Target: Oxalurate catabolism protein HpxZ from *Acidiphilium acidophilum* (possibly one domain of it): MSDVEINLPEVHAELSAIFDRYERALIENDIDVLNELFWQSDHTIRYGISENLHGFSEIAEYRRRVVNKQASRSLGNTVITTFGNNFGTVNTEFIVEGGRGRQSQTWMRLNHGWRIVAAHVSMPVSHDTDSGQRRSAAADNTA

Starting binder, an 82-residue minibinder and the first reference: SLDLEIDAALDEMQRMLERLYRAVMAGNKDEASEPAERFRRQYRRARRLYERRRAQRGKPDPELERQIRRAIVRFLGLIIPN

Modelled complex:
Amino acid sequence: MSDVEINLPEVHAELSAIFDRYERALIENDIDVLNELFWQSDHTIRYGISENLHGFSEIAEYRRRVVNKQASRSLGNTVITTFGNNFGTVNTEFIVEGGRGRQSQTWMRLNHGWRIVAAHVSMPVSHDTDSGQRRSAAADNTA
Amino acid sequence: SLDLEIDAALDEMQRMLERLYRAVMAGNKDEASEPAERFRRQYRRARRLYERRRAQRGKPDPELERQIRRAIVRFLGLIIPN
């Protein structure tokens, strides 16, 4: 088993900046950036709240159809973990009008930079997150 | 009554979800805008009415709460591109 360095500071900072770019693109509905940051491959997976998308072609088609009007969006806990120089995960909680959910992203550094190779988005139907210890971002609608 | 008003809001939310789903599947963003806005208005109305009902009865109604939540989760599933 190789010894993988976890959260090397420069690697962690780089992935964090790319994640911030992705989140800004969501708020701005910048489809070009959203598509750029997804791996353009038949192997890319995005499982959303209501859809299972296999391959970049399905993801790009989905983004053309979706009406994204998230004028009020904030993030809760965000955990970024990098493994070596070329791999990481970003797991974050998000809050919008009508609910809170979570998104999990697997990122790899490929030839043209960091890209999401797998993504999962879900929203609890009946569970409240009564653990008040992770509430700080819920009070911020735009941060 | 609050129950009748909540039922009316839920019925309208369901109709708007069906219209929204068809518009999204057809790739017709122009036809998606109105049902999405009407859904949000009725959701907010249902939430206000539910809060009044809860206050009047002094207790939650878990089944009704779940019904309202399932509707908003289905809606968000059609519009959230995360």
């Amino acid at each position: 088993m190789s010894d993988v360095e976890i959260n090397l500071p420069e690697v962690h900072a780089e992935l964090s900046a790319i994640f911030d770019r992705y989140e800004r693109a969501l708020i701005e509905n910048d489809i070009d950036v959203l598509n750029e940051l997804f791996w353009q491959s038949d192997h890319t997976i995005r499982y959303g709240i209501s859809e299972n998308l296999h391959g970049f072609s399905e993801i790009a088609e989905y983004r053309r159809r979706v009406v994204n009007k998230q004028a009020s969006r904030s993030l809760g806990n965000t955990v970024i973990t990098t493994f070596g120089n070329n791999f990481g995960t970003v797991n974050t909680e998000f809050i919008v009008e009508g609910g809170r959910g979570r998104q999990s992203q697997t990122w790899m550094r490929l030839n043209h930079g960091w890209r999401i190779v797998a993504a999962h988005v879900s929203m609890p139907v009946s569970h409240d997150t009564d653990s008040g210890q992770r509430r700080s971002a819920a009070a911020d609608n735009t941060a | 009554s609050l129950d009748l008003e909540i039922d009316a809001a839920l019925d309208e939310m369901q109709r708007m979800l069906e219209r929204l789903y068809r518009a999204v599947m057809a790739g017709n963003k122009d036809e998606a805008s109105e049902p999405a806005e009407r859904f949000r208005r009725q959701y907010r109305r249902a939430r206000r009415l539910y809060e009044r009902r809860r206050a009047q009865r002094g207790k939650p109604d878990p089944e009704l709460e779940r019904q309202i939540r399932r509707a908003i989760v289905r809606f968000l599933g059609l519009i959230i591109p995360n």

Every structure and outcome here is computed, not measured, so real binding could turn out differently.

### Mutant 1: R44G and N82R

Q: R44 sits in the binder's helix 2 and N82 is its last residue, in the C-terminal loop. Is the interaction with the target likely to be reinforced by R44G plus N82R?

A: No, it is likely undermined, and by a large margin. In the reference, binder R44 forms a salt bridge with target E97. N82 lies against target L26 and V121, its side chain hydrogen-bonds to R73 and Q103, and its backbone hydrogen-bonds to R46. With both changes, the model no longer settles on a trustworthy placement, so no new contacts can be read. Glycine has no charge to offer E97, and arginine brings a positive charge near target R46 and R73; either could contribute, and the pair cannot say which matters more. The reference stays.

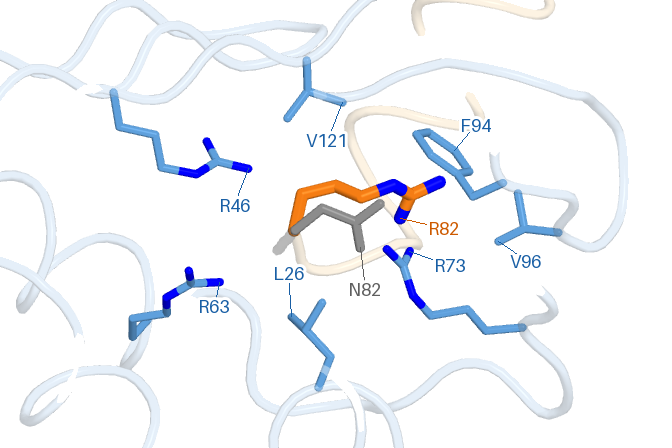
The N82R change, with the old side chain in gray, the new one in orange and target residues including L26, R46, R73 and V121 in blue. Throughout, dashed lines are the polar contacts of just the one model drawn; the description keeps to bonds found in a majority of the models.

### Mutant 2: K29L and R44Y

Q: Both residues are in helix 2. Is the K29L, R44Y mutant predicted to be a stronger binder?

A: No, it is predicted to be a weaker one. K29 has only marginal contact with the target in the reference, near I31 and the stretch R63 to V67, while R44 holds the salt bridge to target E97. Again the model gives no reliable placement for the mutant. Tyrosine is aromatic but uncharged, so a plausible reason is the lost charge pairing with E97, though K29L changes too and its share is unknown. The reference stays.

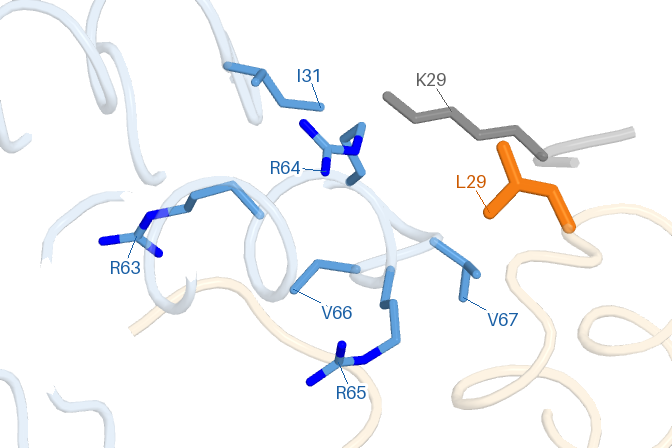
The K29L change near target residues R63, R64, R65, V66 and V67.

### Mutant 3: V24T and G27D

Q: V24 is near the end of helix 1 and G27 is in the loop that follows. Do V24T and G27D leave the predicted affinity of the binder intact?

A: Yes, it is about the same. In the reference both residues merely skim target R65. In the mutant, T24 rests against R65 and D27 forms a salt bridge with target R64. Opposite charges attract, so the new pairing makes sense, yet it brings no predicted gain. Perhaps the charges give up about as much contact with water as they win from each other. The reference stays.

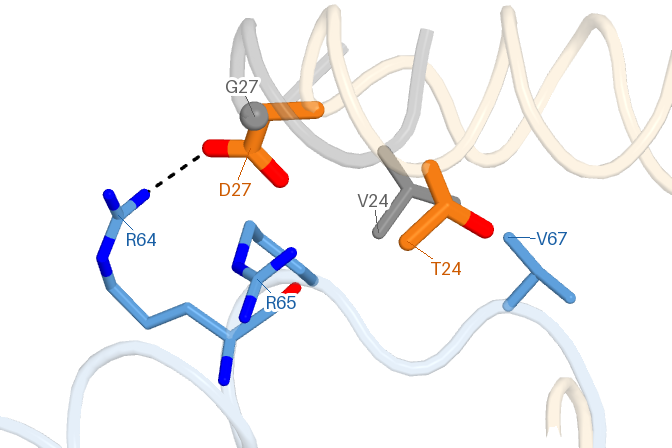
The V24T and G27D changes beside target residues R64, R65 and V67.

### Mutant 4: A32L and L78D

Q: A32 is in helix 2 and L78 is near the end of helix 3. Label the A32L, L78D mutant as a predicted gain, loss or neutral for binding.

A: Loss. L32 keeps the contact that A32 has with target V67. L78, which only grazes target V66, becomes an aspartate that hydrogen-bonds to S50. The binder's tail rearranges: V73 now meets M123, P81 meets N29 and the backbone of N82 bonds to R63, but the backbone hydrogen bonds from I80 to Y62 and from P81 to R63 are lost, as is the one from the N82 side chain to R73. A charge where a nonpolar side chain had been may disturb this end of the helix, but the two changes are not separated. The reference stays.

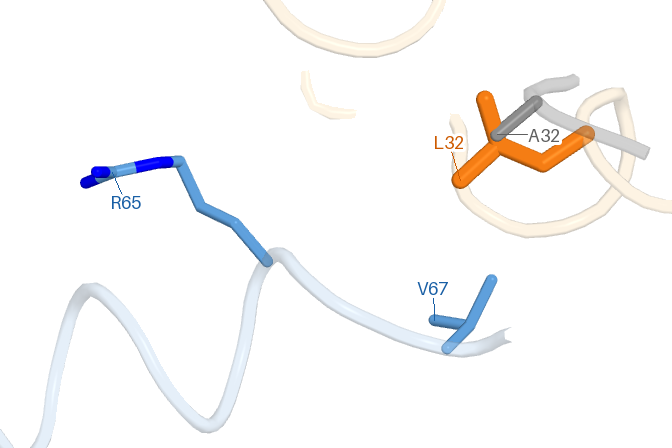
The A32L change beside target residues R65 and V67.

### Mutant 5: R44L and N82D

Q: Positions 44 and 82 change together again. Is the R44L, N82D mutant worth pursuing for binding, according to the model?

A: No, it is predicted to bind far worse. The reference contacts are those described for mutant 1: R44 with target E97, and N82 with L26, R46, R73, Q103 and V121. Once more no dependable placement emerges. Leucine cannot pair with the negative charge of E97, which is a likely part of the problem. Aspartate is close to asparagine in size but charged, and its own effect cannot be isolated here. The reference stays.

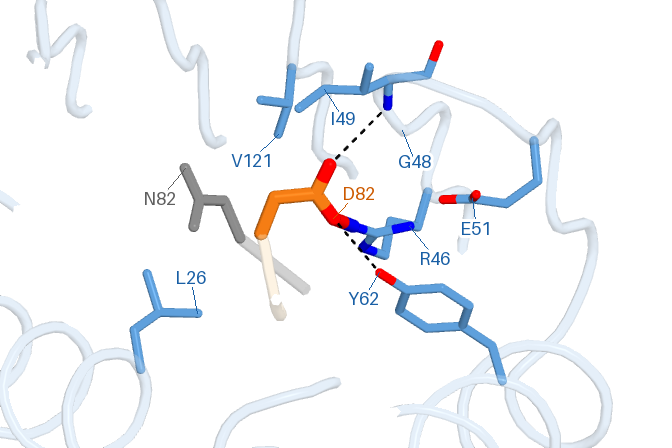
The N82D change near target residues L26, R46, I49, Y62 and V121.

### Mutant 6: N82H

Q: This time the last residue changes alone. Pick the right word for the N82H mutant's predicted binding: stronger or weaker?

A: Weaker. H82 still touches target V121 and keeps its backbone hydrogen bond to R46, adding another to Y22 and a contact with I49. The backbone of I79 also gains hydrogen bonds with the backbone of N68 and K69. What disappears is N82's side-chain hydrogen bonding to target R73 and Q103, its contact with L26, and P81's backbone bond to R63. The likely reason is that the larger histidine ring does not replace the compact asparagine amide in this polar spot. The reference stays.

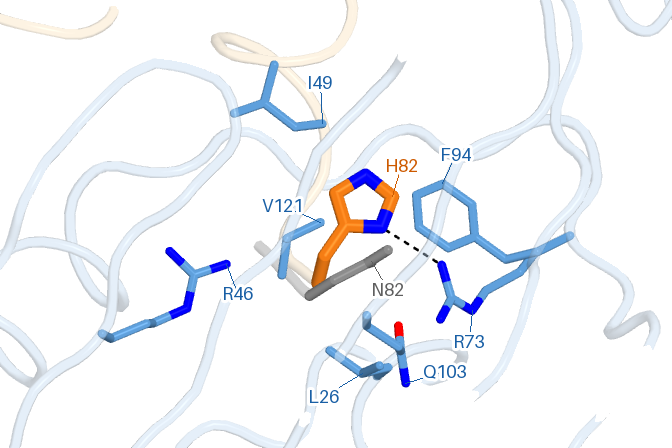
The N82H change among target residues L26, R46, I49, R73, Q103 and V121.

### Mutant 7: P62R

Q: P62 is at the start of helix 3. Is the interaction with the target likely to be reinforced by P62R?

A: No, it is likely left as it is. Neither proline nor arginine makes a lasting contact with the target at this position. A side chain that stays clear of the interface has little direct means of changing it, even when its charge and size change this much. The reference stays.

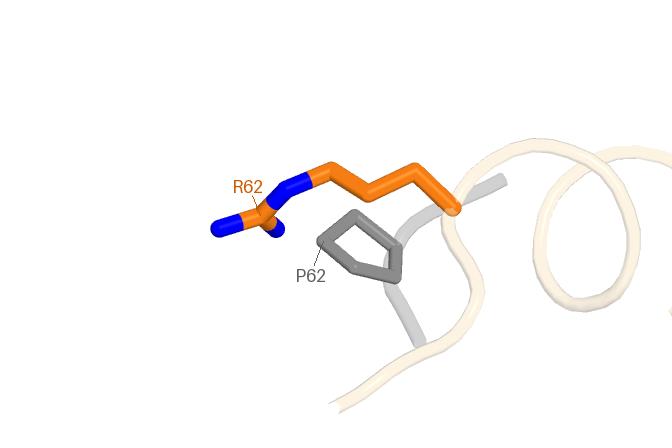
The P62R change, with no target residue close enough to be drawn.

### Mutant 8: R40M and I79V

Q: R40 is in helix 2 and I79 is at the end of helix 3. Is the R40M, I79V mutant predicted to be a stronger binder?

A: Yes, stronger. R40 gives up its salt bridge with target E97, but M40 still lies against that residue, and the unchanged R44 can still supply a positive charge there. V79 forms backbone-to-backbone hydrogen bonds with N68 and K69 and touches K69, where I79 made only slight contact. Elsewhere the K29 side chain now hydrogen-bonds to the backbone of V66, and the N82 backbone to R63. The fuller set of contacts fits the gain, though credit cannot be divided between the changes. This mutant becomes the new reference.

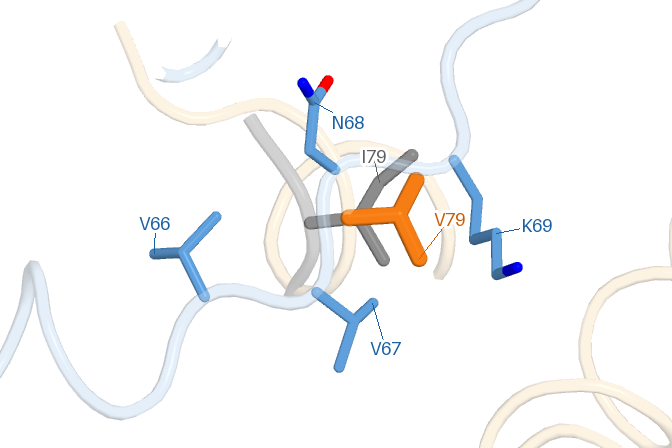
The I79V change beside target residues V66, V67, N68 and K69.

### Mutant 9: L76Y

Q: L76 is in helix 3. Does L76Y leave the predicted affinity of the binder intact?

A: No, affinity is predicted to increase. L76 rests against target V96 and M123. Y76 keeps both, adds E97, and its side chain hydrogen-bonds to the backbone of E97. N82 also picks up L26, Q103 and a hydrogen bond to Q70, while I72 loses G98, V79 loses its bond with N68, and the N82 backbone loses R63. Tyrosine probably suits this place because it joins a broad aromatic ring to a polar hydroxyl. The change stands alone, so the gain belongs to it. This mutant becomes the new reference.

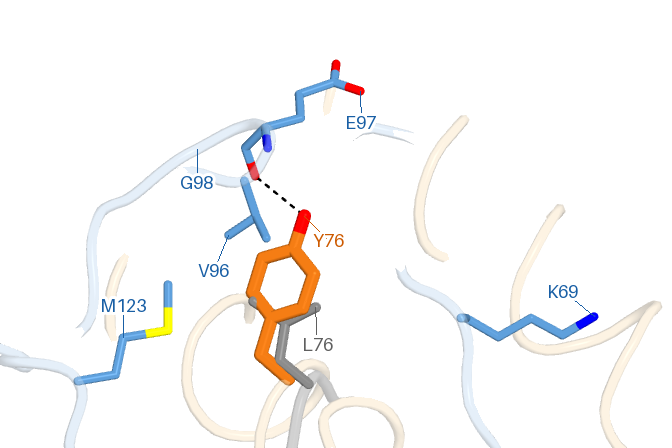
The L76Y change among target residues V96, E97, G98 and M123.

### Mutant 10: V79A

Q: Position 79 is trimmed further. Label the V79A mutant as a predicted gain, loss or neutral for binding.

A: Neutral. V79's contact and backbone hydrogen bonding with target K69 give way to a slight brush with V66 and N68. The binder shifts as a whole: V24 and M25 reach R65 and P81 reaches L26, while A32 leaves V67, A36 leaves K69 and I80 leaves I49. The smaller side chain loses local contact, and the shift may make up for it. The reference stays.

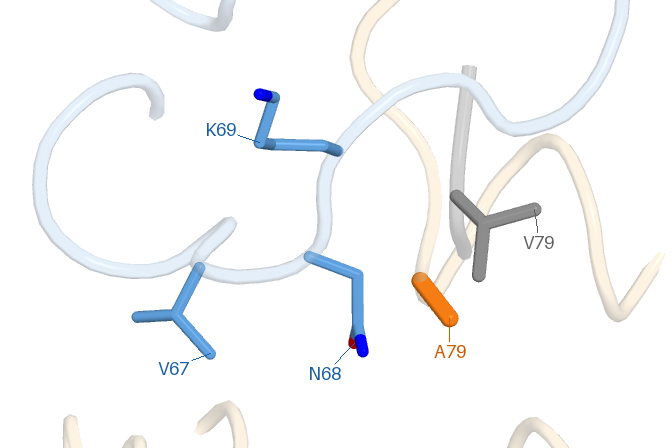
The V79A change beside target residues V67, N68 and K69.

### Mutant 11: M40L and R70M

Q: M40 is in helix 2 and R70 in helix 3. Is the M40L, R70M mutant worth pursuing for binding, according to the model?

A: No, it is predicted to bind worse. L40 has little of the contact with target E97 that M40 has. M70 still rests against V125, as R70 does, but without the positive charge. N82 gains a hydrogen bond to R73 and loses its contact with Q103. Branched leucine may reach E97 less well than the longer methionine, but R70M could equally be to blame. The reference stays.

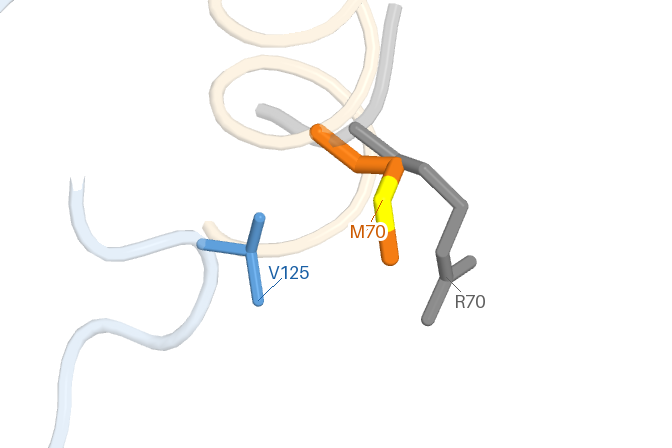
The R70M change beside target residue V125.

### Mutant 12: G27Q and R69H

Q: G27 is in the loop after helix 1 and R69 is in helix 3. Pick the right word for the G27Q, R69H mutant's predicted binding: stronger or weaker?

A: Neither; it is about equal. Q27 now lies against target R65, which G27 only skims. R69 touches H127 in the reference, whereas H69 hydrogen-bonds to the backbone of P124 and meets V125 and S126. Both positions gain contact without a predicted benefit, and the contacts alone do not explain why. The reference stays.

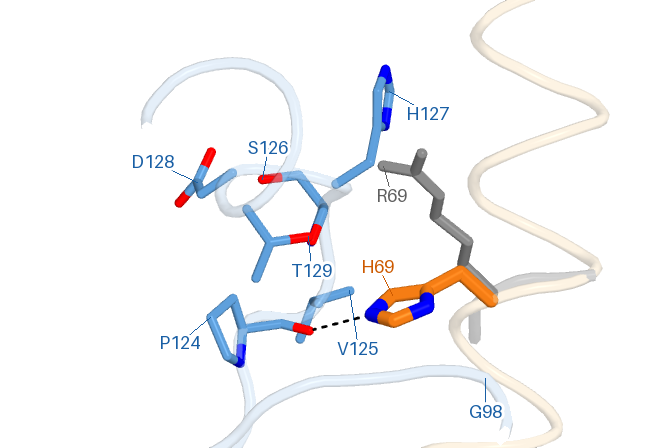
The R69H change among target residues P124, V125, S126 and H127.

### Mutant 13: L78G

Q: L78, near the end of helix 3, changes alone. Is the interaction with the target likely to be reinforced by L78G?

A: No, it is likely undermined. L78 itself has only light contact with target V66 and V67, and G78 has as little with S50 and V66. The larger effect is a shift of the binder: A32 leaves V67, A36 leaves K69 and V79 loses its backbone hydrogen bonding with K69, while V24 gains R65 and P81 gains N29 and K69. Glycine is flexible and tends to loosen helices, which may be why the damage spreads. The reference stays.

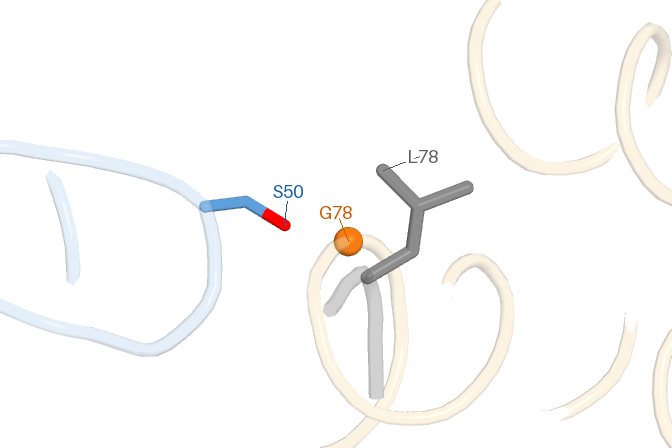
The L78G change near target residue S50.

### Mutant 14: R69Q and P81Q

Q: R69 is in helix 3 and P81 is next to last in the chain. Is the R69Q, P81Q mutant predicted to be a stronger binder?

A: No, it is predicted to bind about as well. Q69 moves from target H127 to V125. Q81 keeps the backbone hydrogen bond to R63 and adds side-chain ones to N29 and R63, touching Y62 and V66 but no longer N68. Nearby, N82 gains a hydrogen bond to R73 but loses L26 and its bond to Q70, and I80 loses V96. New polar contacts and lost ones probably offset each other. The reference stays.

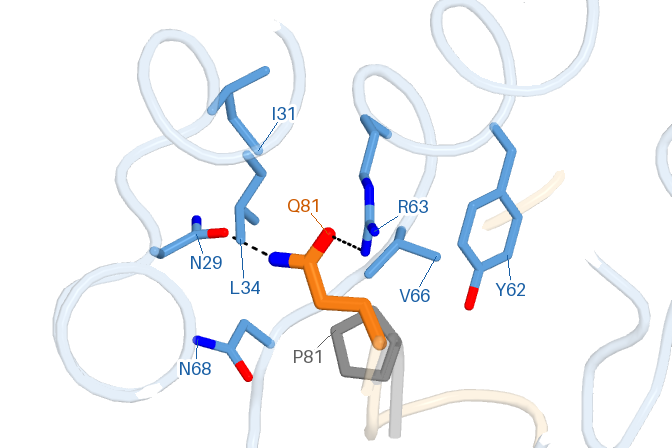
The P81Q change among target residues N29, Y62, R63, V66 and N68.

### Mutant 15: V73W

Q: V73 is in helix 3. Does V73W leave the predicted affinity of the binder intact?

A: No, affinity is predicted to drop. W73 keeps V73's contacts with target M123 and V125 and adds P124. However, A36 loses K69 and Y76 loses its contact with E97, while V24 gains R65. Tryptophan is far larger than valine, so it may win its own contacts by crowding out its neighbors'. The reference stays.

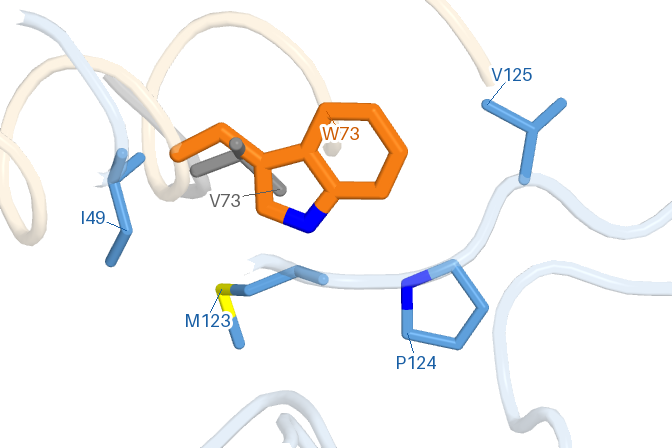
The V73W change beside target residues M123, P124 and V125.

### Mutant 16: V73R and I80F

Q: V73 is in helix 3 and I80 is in the C-terminal loop. Label the V73R, I80F mutant as a predicted gain, loss or neutral for binding.

A: Loss, and a large one. On paper the contacts hold up: R73 of the binder still meets target M123 and V125 and hydrogen-bonds to the backbone of M123. F80 gives up I49, keeps Q70, F94 and V96, and adds the target's own R73 and a backbone hydrogen bond to Y62. I72 regains G98, and N82 loses its bond to Q70. These contacts do not account for so large a drop; a charge placed among nonpolar residues is one possible cost. The reference stays.

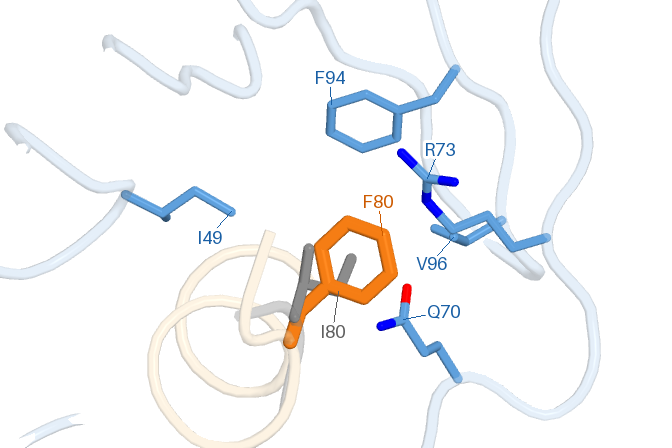
The I80F change among target residues I49, Q70, R73, F94 and V96.

### Mutant 17: R69Q and I80M

Q: R69Q returns, now with a different change at position 80. Is the R69Q, I80M mutant worth pursuing for binding, according to the model?

A: Yes, it is predicted to bind better. Q69 leaves target H127, hydrogen-bonds to the backbone of G98 and rests against V125. M80 keeps F94 and V96, gains R73 and gives up I49 and Q70. Methionine is nonpolar and flexible, which may suit the surface around F94 and V96. The two changes are not separated. This mutant becomes the new reference.

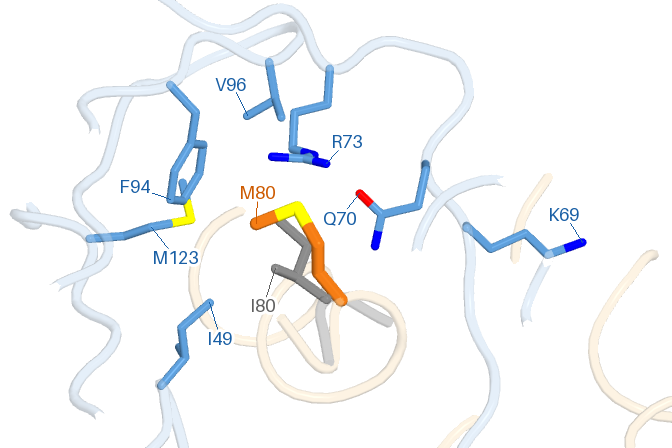
The I80M change among target residues I49, Q70, R73, F94 and V96.

### What this target wants from a binder

The last reference is the best design overall, predicted to bind far better than the start. It carries R40M, R69Q, L76Y, I79V and I80M: SLDLEIDAALDEMQRMLERLYRAVMAGNKDEASEPAERFMRQYRRARRLYERRRAQRGKPDPELERQIQRAIVRFYGLVMPN

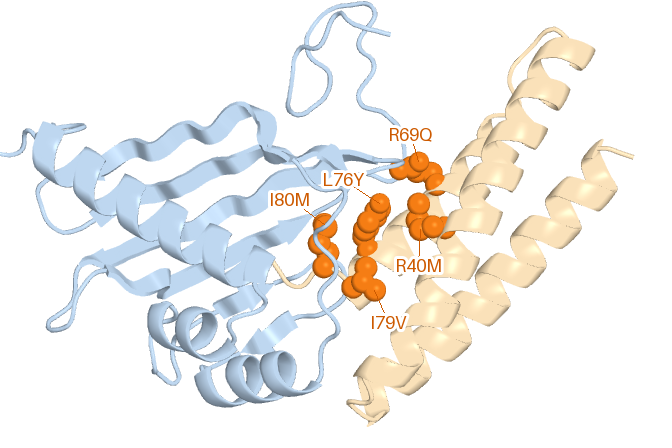
The whole final complex, with the target in pale blue, the binder in pale orange and the side chains that differ from the start as orange spheres.

Q: Which positions carry the interface, and what does each need?

A: The predictions favor a positive charge at binder position 44, facing target E97. Every mutant that lost R44 fares worse, though always alongside another change. Next to it, methionine at 40 looks suitable and leucine doubtful, again from paired changes.

The clearest lesson is at position 76, where tyrosine alone brings a gain by combining nonpolar contact with V96 and M123 and a hydrogen bond to the backbone of E97. At 80, a flexible nonpolar side chain such as methionine seems to suit F94 and V96. At 73, the predictions favor keeping the modest valine: tryptophan alone costs binding, and arginine appears in a much weaker pair.

Position 82 favors asparagine, whose small amide serves several polar target residues. Histidine alone is worse, and arginine and aspartate both appear in large losses. L78 is worth keeping despite its light contact, since glycine alone is harmful and aspartate appears in a losing pair.

Other positions are more forgiving. Alanine does as well as valine at 79, position 69 accepts histidine or glutamine in the pairs tried, and position 62 lies away from the target. Changes at 24 and 27 add contacts with R64 or R65 but no predicted gain. What to avoid, then, is losing the charge that faces E97, crowding or charging position 73, and counting new contacts as proof of better binding.